# Tuning a minibinder against a Fis-type helix-turn-helix regulator

The target is a bacterial transcriptional regulator with a Fis-type helix-turn-helix motif. The binding site runs along its N-terminal helix, through the following loop and onto the helices beyond. The binder has 92 residues, arranged as a leading loop and three helices.

Target sequence: MGKEMEQFQADLLESVRQMKAGRAARATKVELTPVAEARAKVGVSQAEFAELLGVSLRTLQDWEQGRRSPSGAAKTLLRVAVKHPEALRDLQVV

Starting binder: SDEDEVDLPMRHEKIRSAQDLRIARATAINDIQAYAAQSKAKALRAFENGIELFRRGIAFHERSGALSDEELEKLREKLRELEEVYEELKSQ

The two are predicted to dock like this:
């Protein structure tokens, strides 16, 4: 329980070291499903990403954790999110 | 509005489970990695977001009741360390 939070702090501190070295952070391997990676690239909350994809928050959480696979239309939007995250951020700006 | 702070979207993650916490950690680290190559200001904002996600992790443990007061205080000390690092980076 507290081990996850200890690792979280350690990862944040390591990212500072990488930032000070003037390099992009690397090598910290946190496994993300493709859906979680796509949302990270767009930079929005799960709730907002679920709205963008037209699914429930629960469905998105299941996709991010690998418990279920995305539907056909959501697959296309996820590919866009990975390759052109700015396009999806533009849809959020109204 | 057209503010001069960081252009990184600032959205909260809800943390309702240990798995949500793992995803929040990965999100925070991946954001910092992605933006460190672009600008220090964006990297600093991403680090600030990571601290906010860490705070929500503490709140999750407070709500769950799984940790003792002593363990929670240790987490708050770790948060204060992160906040000190952030303030130092911001002042540079």
């Amino acid at each position: 329980m507290g081990k996850e939070m200890e690792q979280f702090q350690a990862d944040l501190l390591e990212s500072v070291r990488q930032m000070k070295a003037g390099r992009a952070a690397r090598a910290t391997k946190v496994e993300l499903t493709p859906v979680a990676e796509a949302r990270a690239k767009v930079g929005v909350s799960q709730a907002e990403f679920a709205e963008l994809l037209g699914v429930s928050l629960r469905t998105l959480q299941d996709w991010e954790q690998g418990r279920r696979s995305p539907s056909g239309a959501a697959k296309t939007l996820l590919r866009v999110a990975v390759k052109h995250p700015e396009a999806l951020r533009d849809l959020q700006v109204v | 509005s057209d503010e001069d702070e960081v252009d990184l979207p600032m959205r909260h993650e809800k943390i309702r489970s240990a798995q949500d916490l793992r995803i929040a950690r990965a999100t925070a680290i991946n954001d910092i990695q992605a933006y460190a190559a672009q600008s220090k200001a964006k990297a600093l904002r991403a680090f600030e977001n990571g601290i906010e996600l860490f705070r929500r992790g503490i709140a999750f443990h407070e709500r769950s009741g799984a940790l003792s007061d002593e363990e929670l205080e240790k987490l708050r000390e770790k948060l204060r360390e992160l906040e000190e690092v952030y303030e130092e980076l911001k002042s540079q």

All structures and outcomes here come from computational predictions of the binding interface, not from measurements. Each round mutates the parent sequence, meaning the best design so far, and is compared with it.

## The binder's leading loop and its surroundings

Round 1 makes E13L in the binder's leading loop, which is expected to strengthen the complex. E13 forms a salt bridge with target R39, whereas leucine only brushes target R39, G43, V44 and S45. Binder D20 now pairs with R39, so the arginine keeps an acidic partner, which may free position 13 to be hydrophobic. E13L enters the parent sequence.

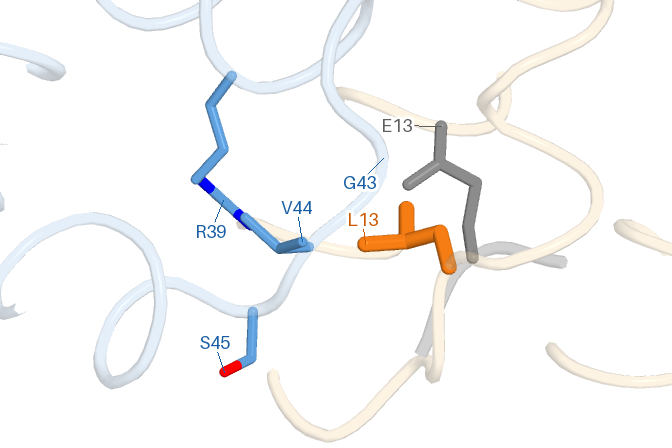
E13L near target R39, G43, V44 and S45, with the old binder overlaid on the new pose (old side chain gray, new orange, target residues blue). Dashes in these pictures mark polar contacts in a single prediction; some don't hold up in repeat predictions, and the text doesn't count them.

Round 2 combines K14P in that loop with A43G in helix 2, and the variant is predicted to bind more tightly than the parent. K14 has no stable partner, while proline rests against target S45 and may stiffen the loop. Glycine gives up most of alanine's contact with target M19. Elsewhere, binder N30 gains a hydrogen bond to the backbone of target V30, and binder V85 leaves target V16. This round cannot apportion the credit, and both mutations are kept.

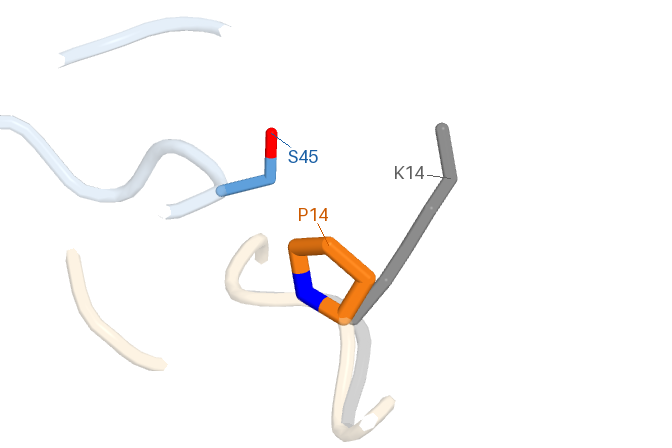
K14P beside target S45.

Round 3 introduces I23L in helix 1, and its predicted binding outperforms the parent's. Isoleucine sits against target L32, A36 and A40, and leucine adds R39. Binder Q19 and D20 also settle against target Q46 and S45, with D20 hydrogen bonding to the Q46 backbone. Branching farther from the backbone may fit this largely nonpolar patch better. I23L is carried forward.

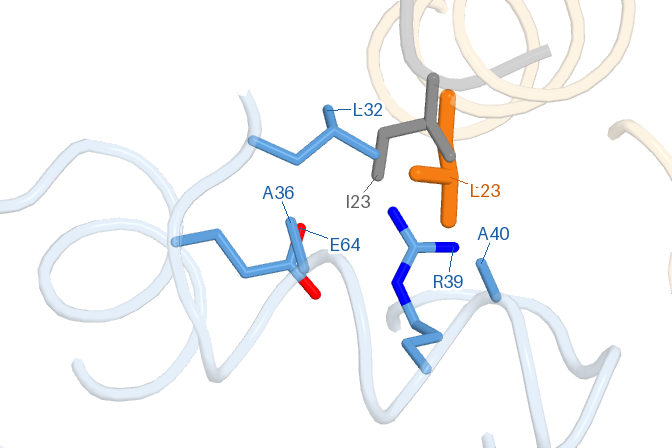
I23L with target L32, A36, R39, A40 and E64.

## Helix 1 and the nearby loops

In round 4, A37M changes the far end of helix 1, and predicted binding deteriorates. Alanine lies against target A25, but methionine finds no lasting contact. The spot seems to suit a short side chain, so the parent keeps A37.

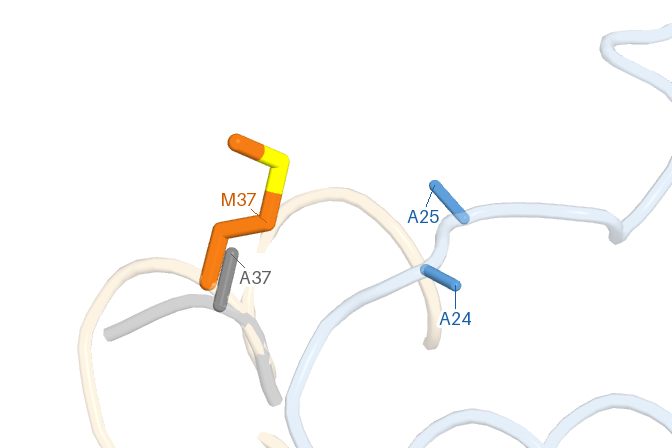
A37M near target A24 and A25.

Round 5 tests L13A, and the modelled complex is much looser than the parent's. In the parent, L13 lies against target V44. With alanine the binder shifts, leaving position 13 grazing target Q61. Binder P9 and Q19 lose target K41 and Q46, and binder D31 replaces D20 as the partner of target R39. Leucine's bulk apparently helps hold the loop in place, and it stays.

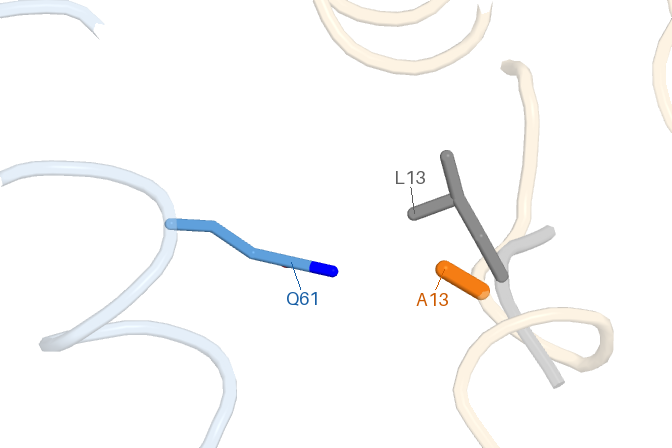
L13A near target Q61, with the old binder overlaid on the new pose.

Round 6 incorporates L67I, between helices 2 and 3, which is predicted to leave affinity about the same. Both isomers touch target M1, so branching seems to matter little here, although binder Q33 loses its hydrogen bond to the backbone of target T28. The parent is unchanged.

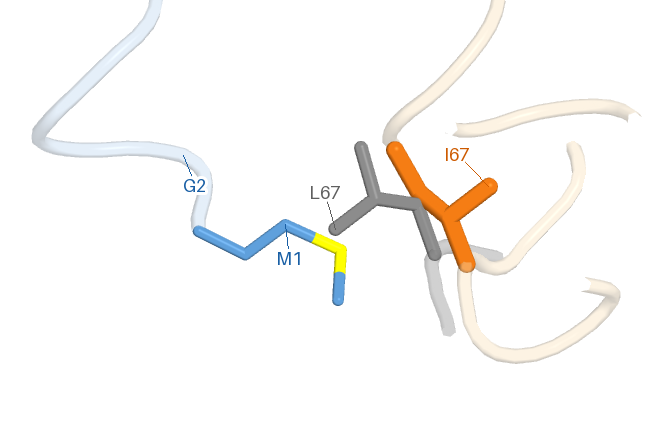
L67I beside target M1 and G2.

Round 7 pairs N30Q in helix 1 with K78Y in helix 3, which is expected to weaken the complex greatly. N30 hydrogen bonds to the backbone of target V30, but the longer glutamine only skims V30 and L32. Nearby, binder I29, Q33 and A37 lose contacts with target V30, A27 and A25. Tyrosine keeps lysine's contacts with target E6 and Q9 and adds a hydrogen bond to E6. The losses cluster around position 30, though this pair alone cannot establish the cause. Neither mutation is kept.

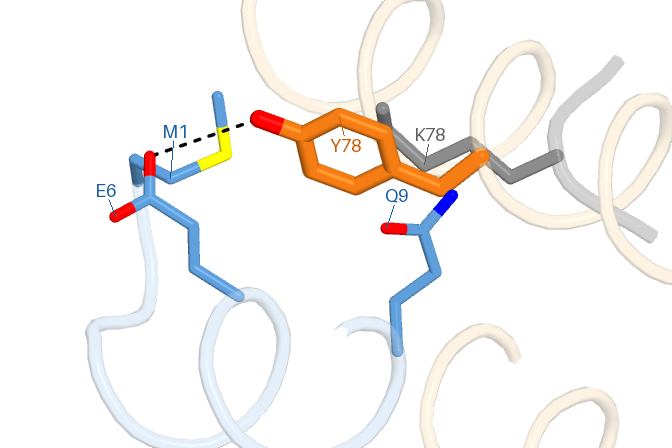
K78Y with target M1, E6 and Q9.

Round 8 makes R25K and I32L in helix 1, and the variant is predicted to bind less tightly than the parent. R25 lies along target Q7 and F8 and forms a salt bridge with D11. Lysine keeps F8 but pairs with target E4 instead. At position 32, leucine retains target S15 and adds L12, while binder L21 loses target M5 and F8. Either mutation could be responsible, and both are dropped.

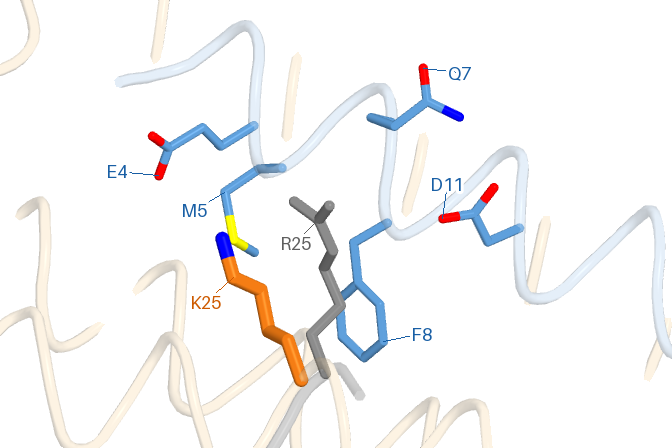
R25K with target E4, M5, Q7, F8 and D11.

Round 9 tries I29L in helix 1, whose predicted binding falls far short of the parent's. Isoleucine spans target D11, L12 and V30, linking the target's first helix to its loop. Leucine misses V30, and binder Q33 loses its bond to the target T28 backbone. Isoleucine's shape may matter here, although both contacts also lapse in milder rounds. I29 stays.

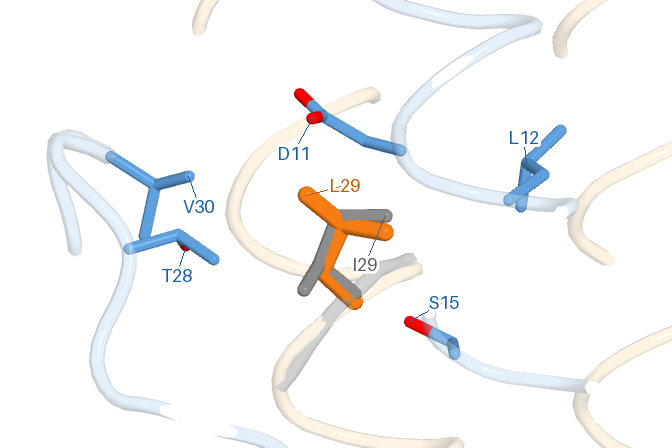
I29L with target D11, L12, S15, T28 and V30, with the old binder overlaid on the new pose.

## Across the three-helix face

Round 10 places E81K in helix 3, and computed binding worsens. Glutamate hydrogen bonds to target Q9, while lysine hardly reaches it, and binder I29 also loses target V30. A carboxylate can accept a hydrogen bond from the glutamine amide and lysine cannot, which may explain the decline. E81 is retained.

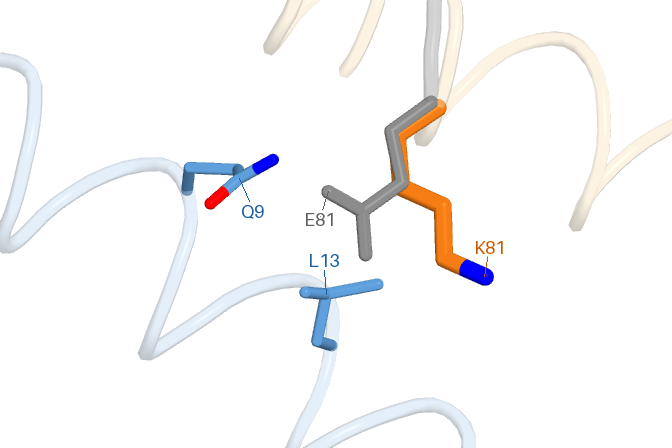
E81K near target Q9 and L13.

Round 11 puts F47Y into helix 2, and the resulting complex is predicted to be far looser. Both rings contact target V16, and the only loss is between binder V85 and that same valine. The contacts do not explain so large a drop, though a hydroxyl may be costly in these nonpolar surroundings. The parent keeps F47.

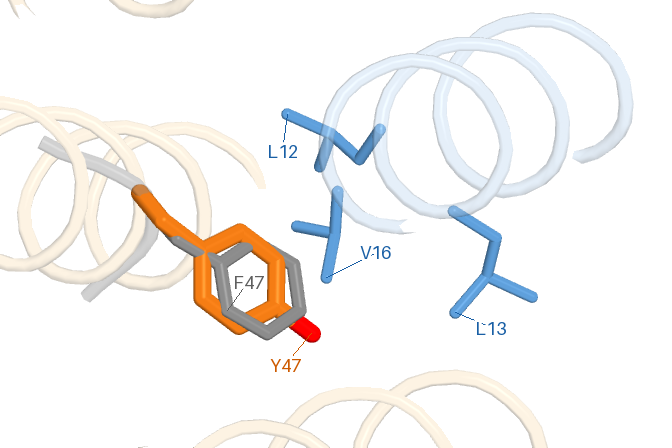
F47Y with target L12, L13 and V16.

Round 12 incorporates L23D, which is predicted to reduce affinity sharply. Leucine's contacts with target L32, A36, R39 and A40 vanish as the binder moves, and aspartate instead touches target Q61 and forms salt bridges with R58 and R67. Binder P9, L13 and Q19 lose their partners too. The nonpolar patch apparently disfavors a charge, and the new salt bridges do not compensate. L23 stays.

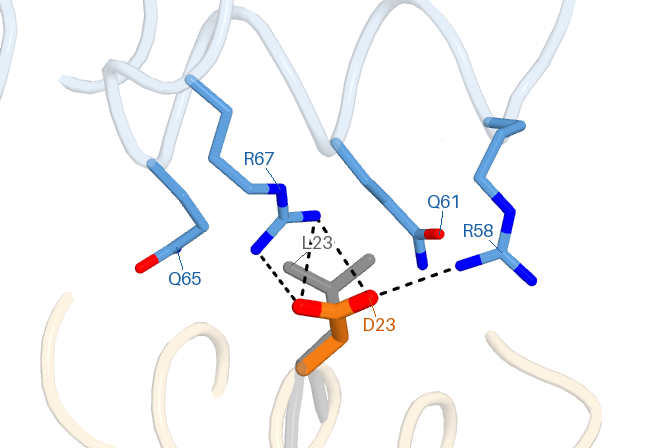
L23D with target R58, Q61, Q65 and R67, with the old binder overlaid on the new pose.

Round 13 restores the starting residue with G43A, which is expected to leave the complex essentially unchanged. Neither residue makes much contact with target M19 in this setting. This suggests that K14P supplied the gain in round 2. The parent keeps G43.

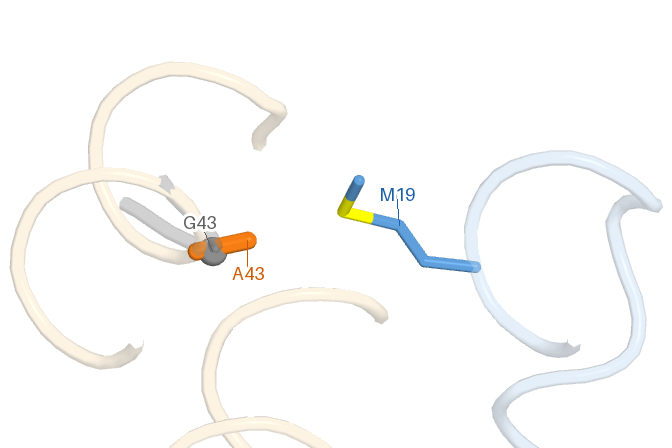
G43A beside target M19.

Round 14 places A26W in helix 1, and the variant is predicted to bind about as tightly as the parent. Alanine and tryptophan both touch target V30 and L32, while binder L23 loses target A36. There seems to be room for the ring, but it finds no new partner and is not adopted.

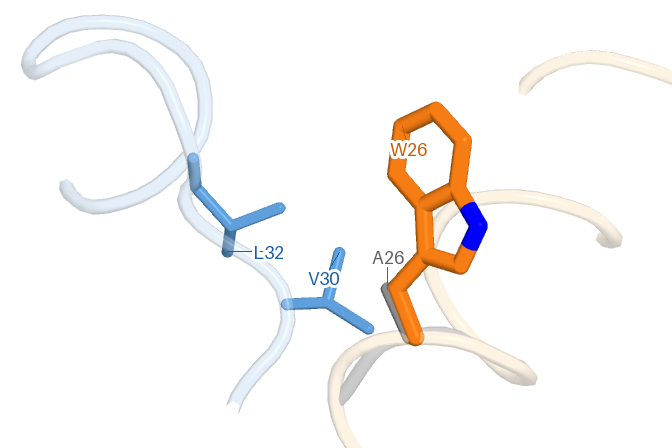
A26W against target V30 and L32.

## Polar contacts and the edges of the interface

Round 15 combines Q19I in helix 1 with H61L in helix 2, and predicted binding underperforms the parent's by a wide margin. Position 19 still touches target Q46, and position 61 still touches target M1 and M5. Binder A18 gains target M1, while binder I29 loses target V30. These small changes do not account for the drop, nor can it be assigned to one mutation. Both are discarded.

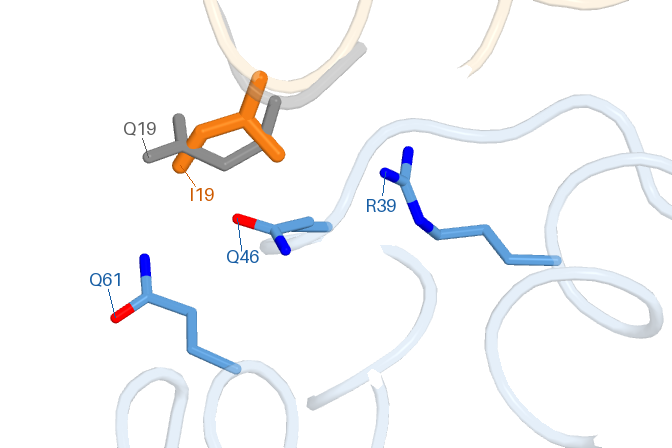
Q19I with target R39, Q46 and Q61.

Round 16 makes N30E, and predicted binding deteriorates severely. Glutamate loses asparagine's hydrogen bond to the target V30 backbone and finds no stable substitute. Binder Q19 and D20 also lose their hold on target Q46 and S45. Glutamate is longer and cannot donate a side-chain hydrogen bond, and either difference could matter. N30 stays.

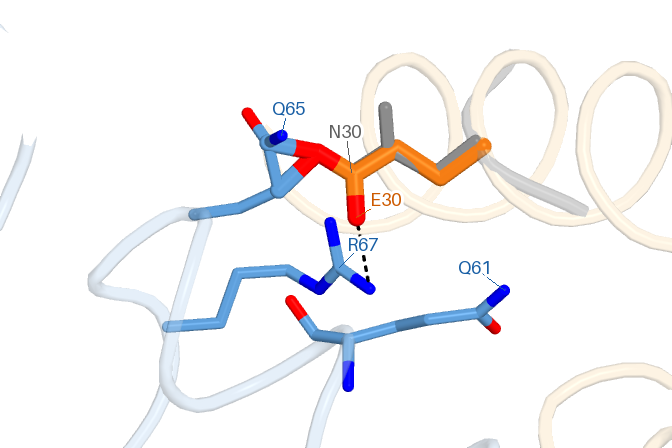
N30E with target Q61, Q65 and R67, with the old binder overlaid on the new pose.

Round 17 tests K78Y by itself, and the modelled complex is about as tight as the parent's. Tyrosine still lies against target E6 and Q9, though lysine's backbone-mediated hydrogen bond with Q9 is lost. This tolerance points to N30Q as the main problem in round 7. The parent keeps K78.

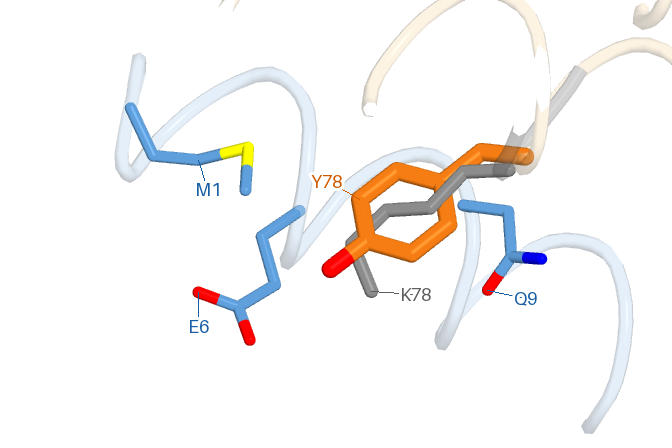
K78Y on its own, with target M1, E6 and Q9.

Round 18 incorporates N30A and Q33N, which together are predicted to lower affinity steeply. Alanine touches target V30 but cannot make asparagine's hydrogen bond. The shorter side chain at position 33 leaves target A27 and the T28 backbone, bonding to target S15 instead. Binder I29 and L23 lose target V30 and A36. A poorer grip on the target's loop is a plausible cause, though the mutations cannot be separated. Neither is kept.

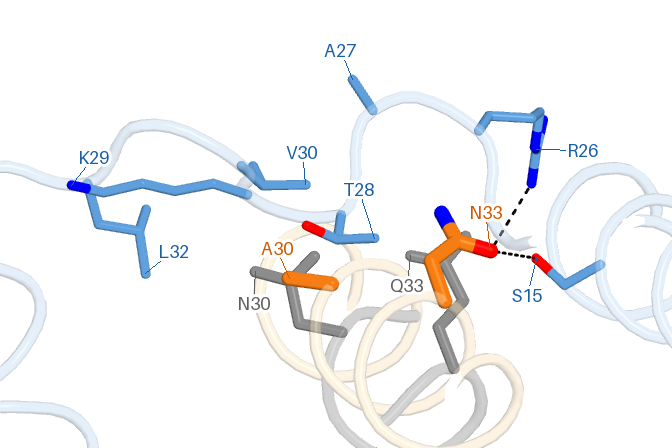
N30A and Q33N with target S15, A27, T28, V30 and L32.

Round 19 makes V85W in helix 3, which is expected to weaken the complex. Tryptophan keeps valine's contact with target V16 and adds L13, and binder E88 gains a salt bridge with target K20. However, binder K78 loses target E6. The contacts give no clear explanation, though the large ring may disturb how helix 3 sits. V85 stays.

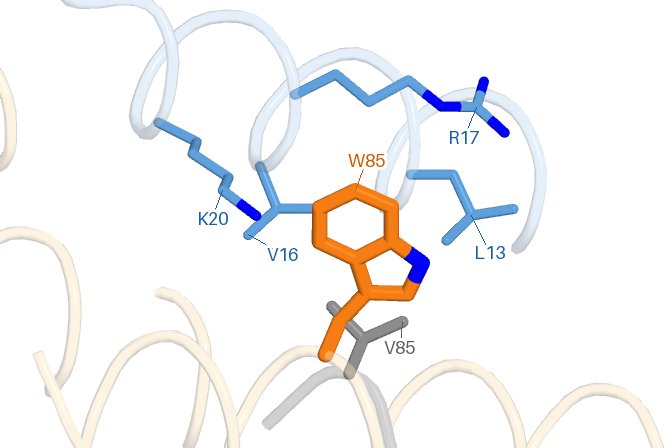
V85W with target L13, V16, R17 and K20.

## What the predictions favor

The best design is the round 3 sequence, carrying E13L, K14P, I23L and A43G. Its interface is confidently modelled, and it is predicted to bind far better than the starting binder.

Final binder: SDEDEVDLPMRHLPIRSAQDLRLARATAINDIQAYAAQSKAKGLRAFENGIELFRRGIAFHERSGALSDEELEKLREKLRELEEVYEELKSQ

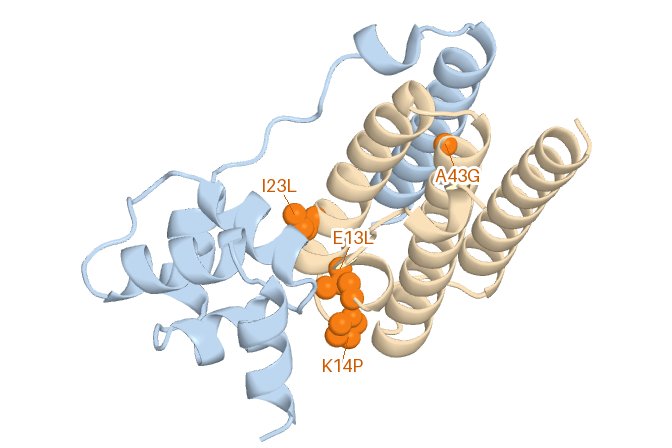
The final complex, with the target pale blue, the binder pale orange and side chains that differ from the start as orange spheres.

Around target L32 to Q46, the predictions favor leucine at binder positions 13 and 23, probably helped by proline at 14, with binder D20 pairing with target R39. Along the target's loop, they favor isoleucine at 29, a small residue at 37 and asparagine at 30. Every variant that replaces N30 loses its hydrogen bond to the target V30 backbone and fares much worse.

Against the target's first helix, they favor phenylalanine at binder position 47, a compact valine at 85 and glutamate at 81, facing target Q9. Binder L21, F54 and L82 add hydrophobic packing in the model but are untested. Binder R25, I32, Q19, H61 and Q33 change only within unfavorable pairs, so keeping them is prudent. Positions 26, 43, 67 and 78 tolerate the substitutions tried.

The predictions disfavor a charge at 23, alanine at 13, a hydroxyl at 47, lysine at 81 and extra bulk at 37 or 85. Even similar residues need checking against this target, since swapping isoleucine for leucine is predicted to help at 23 and hurt badly at 29.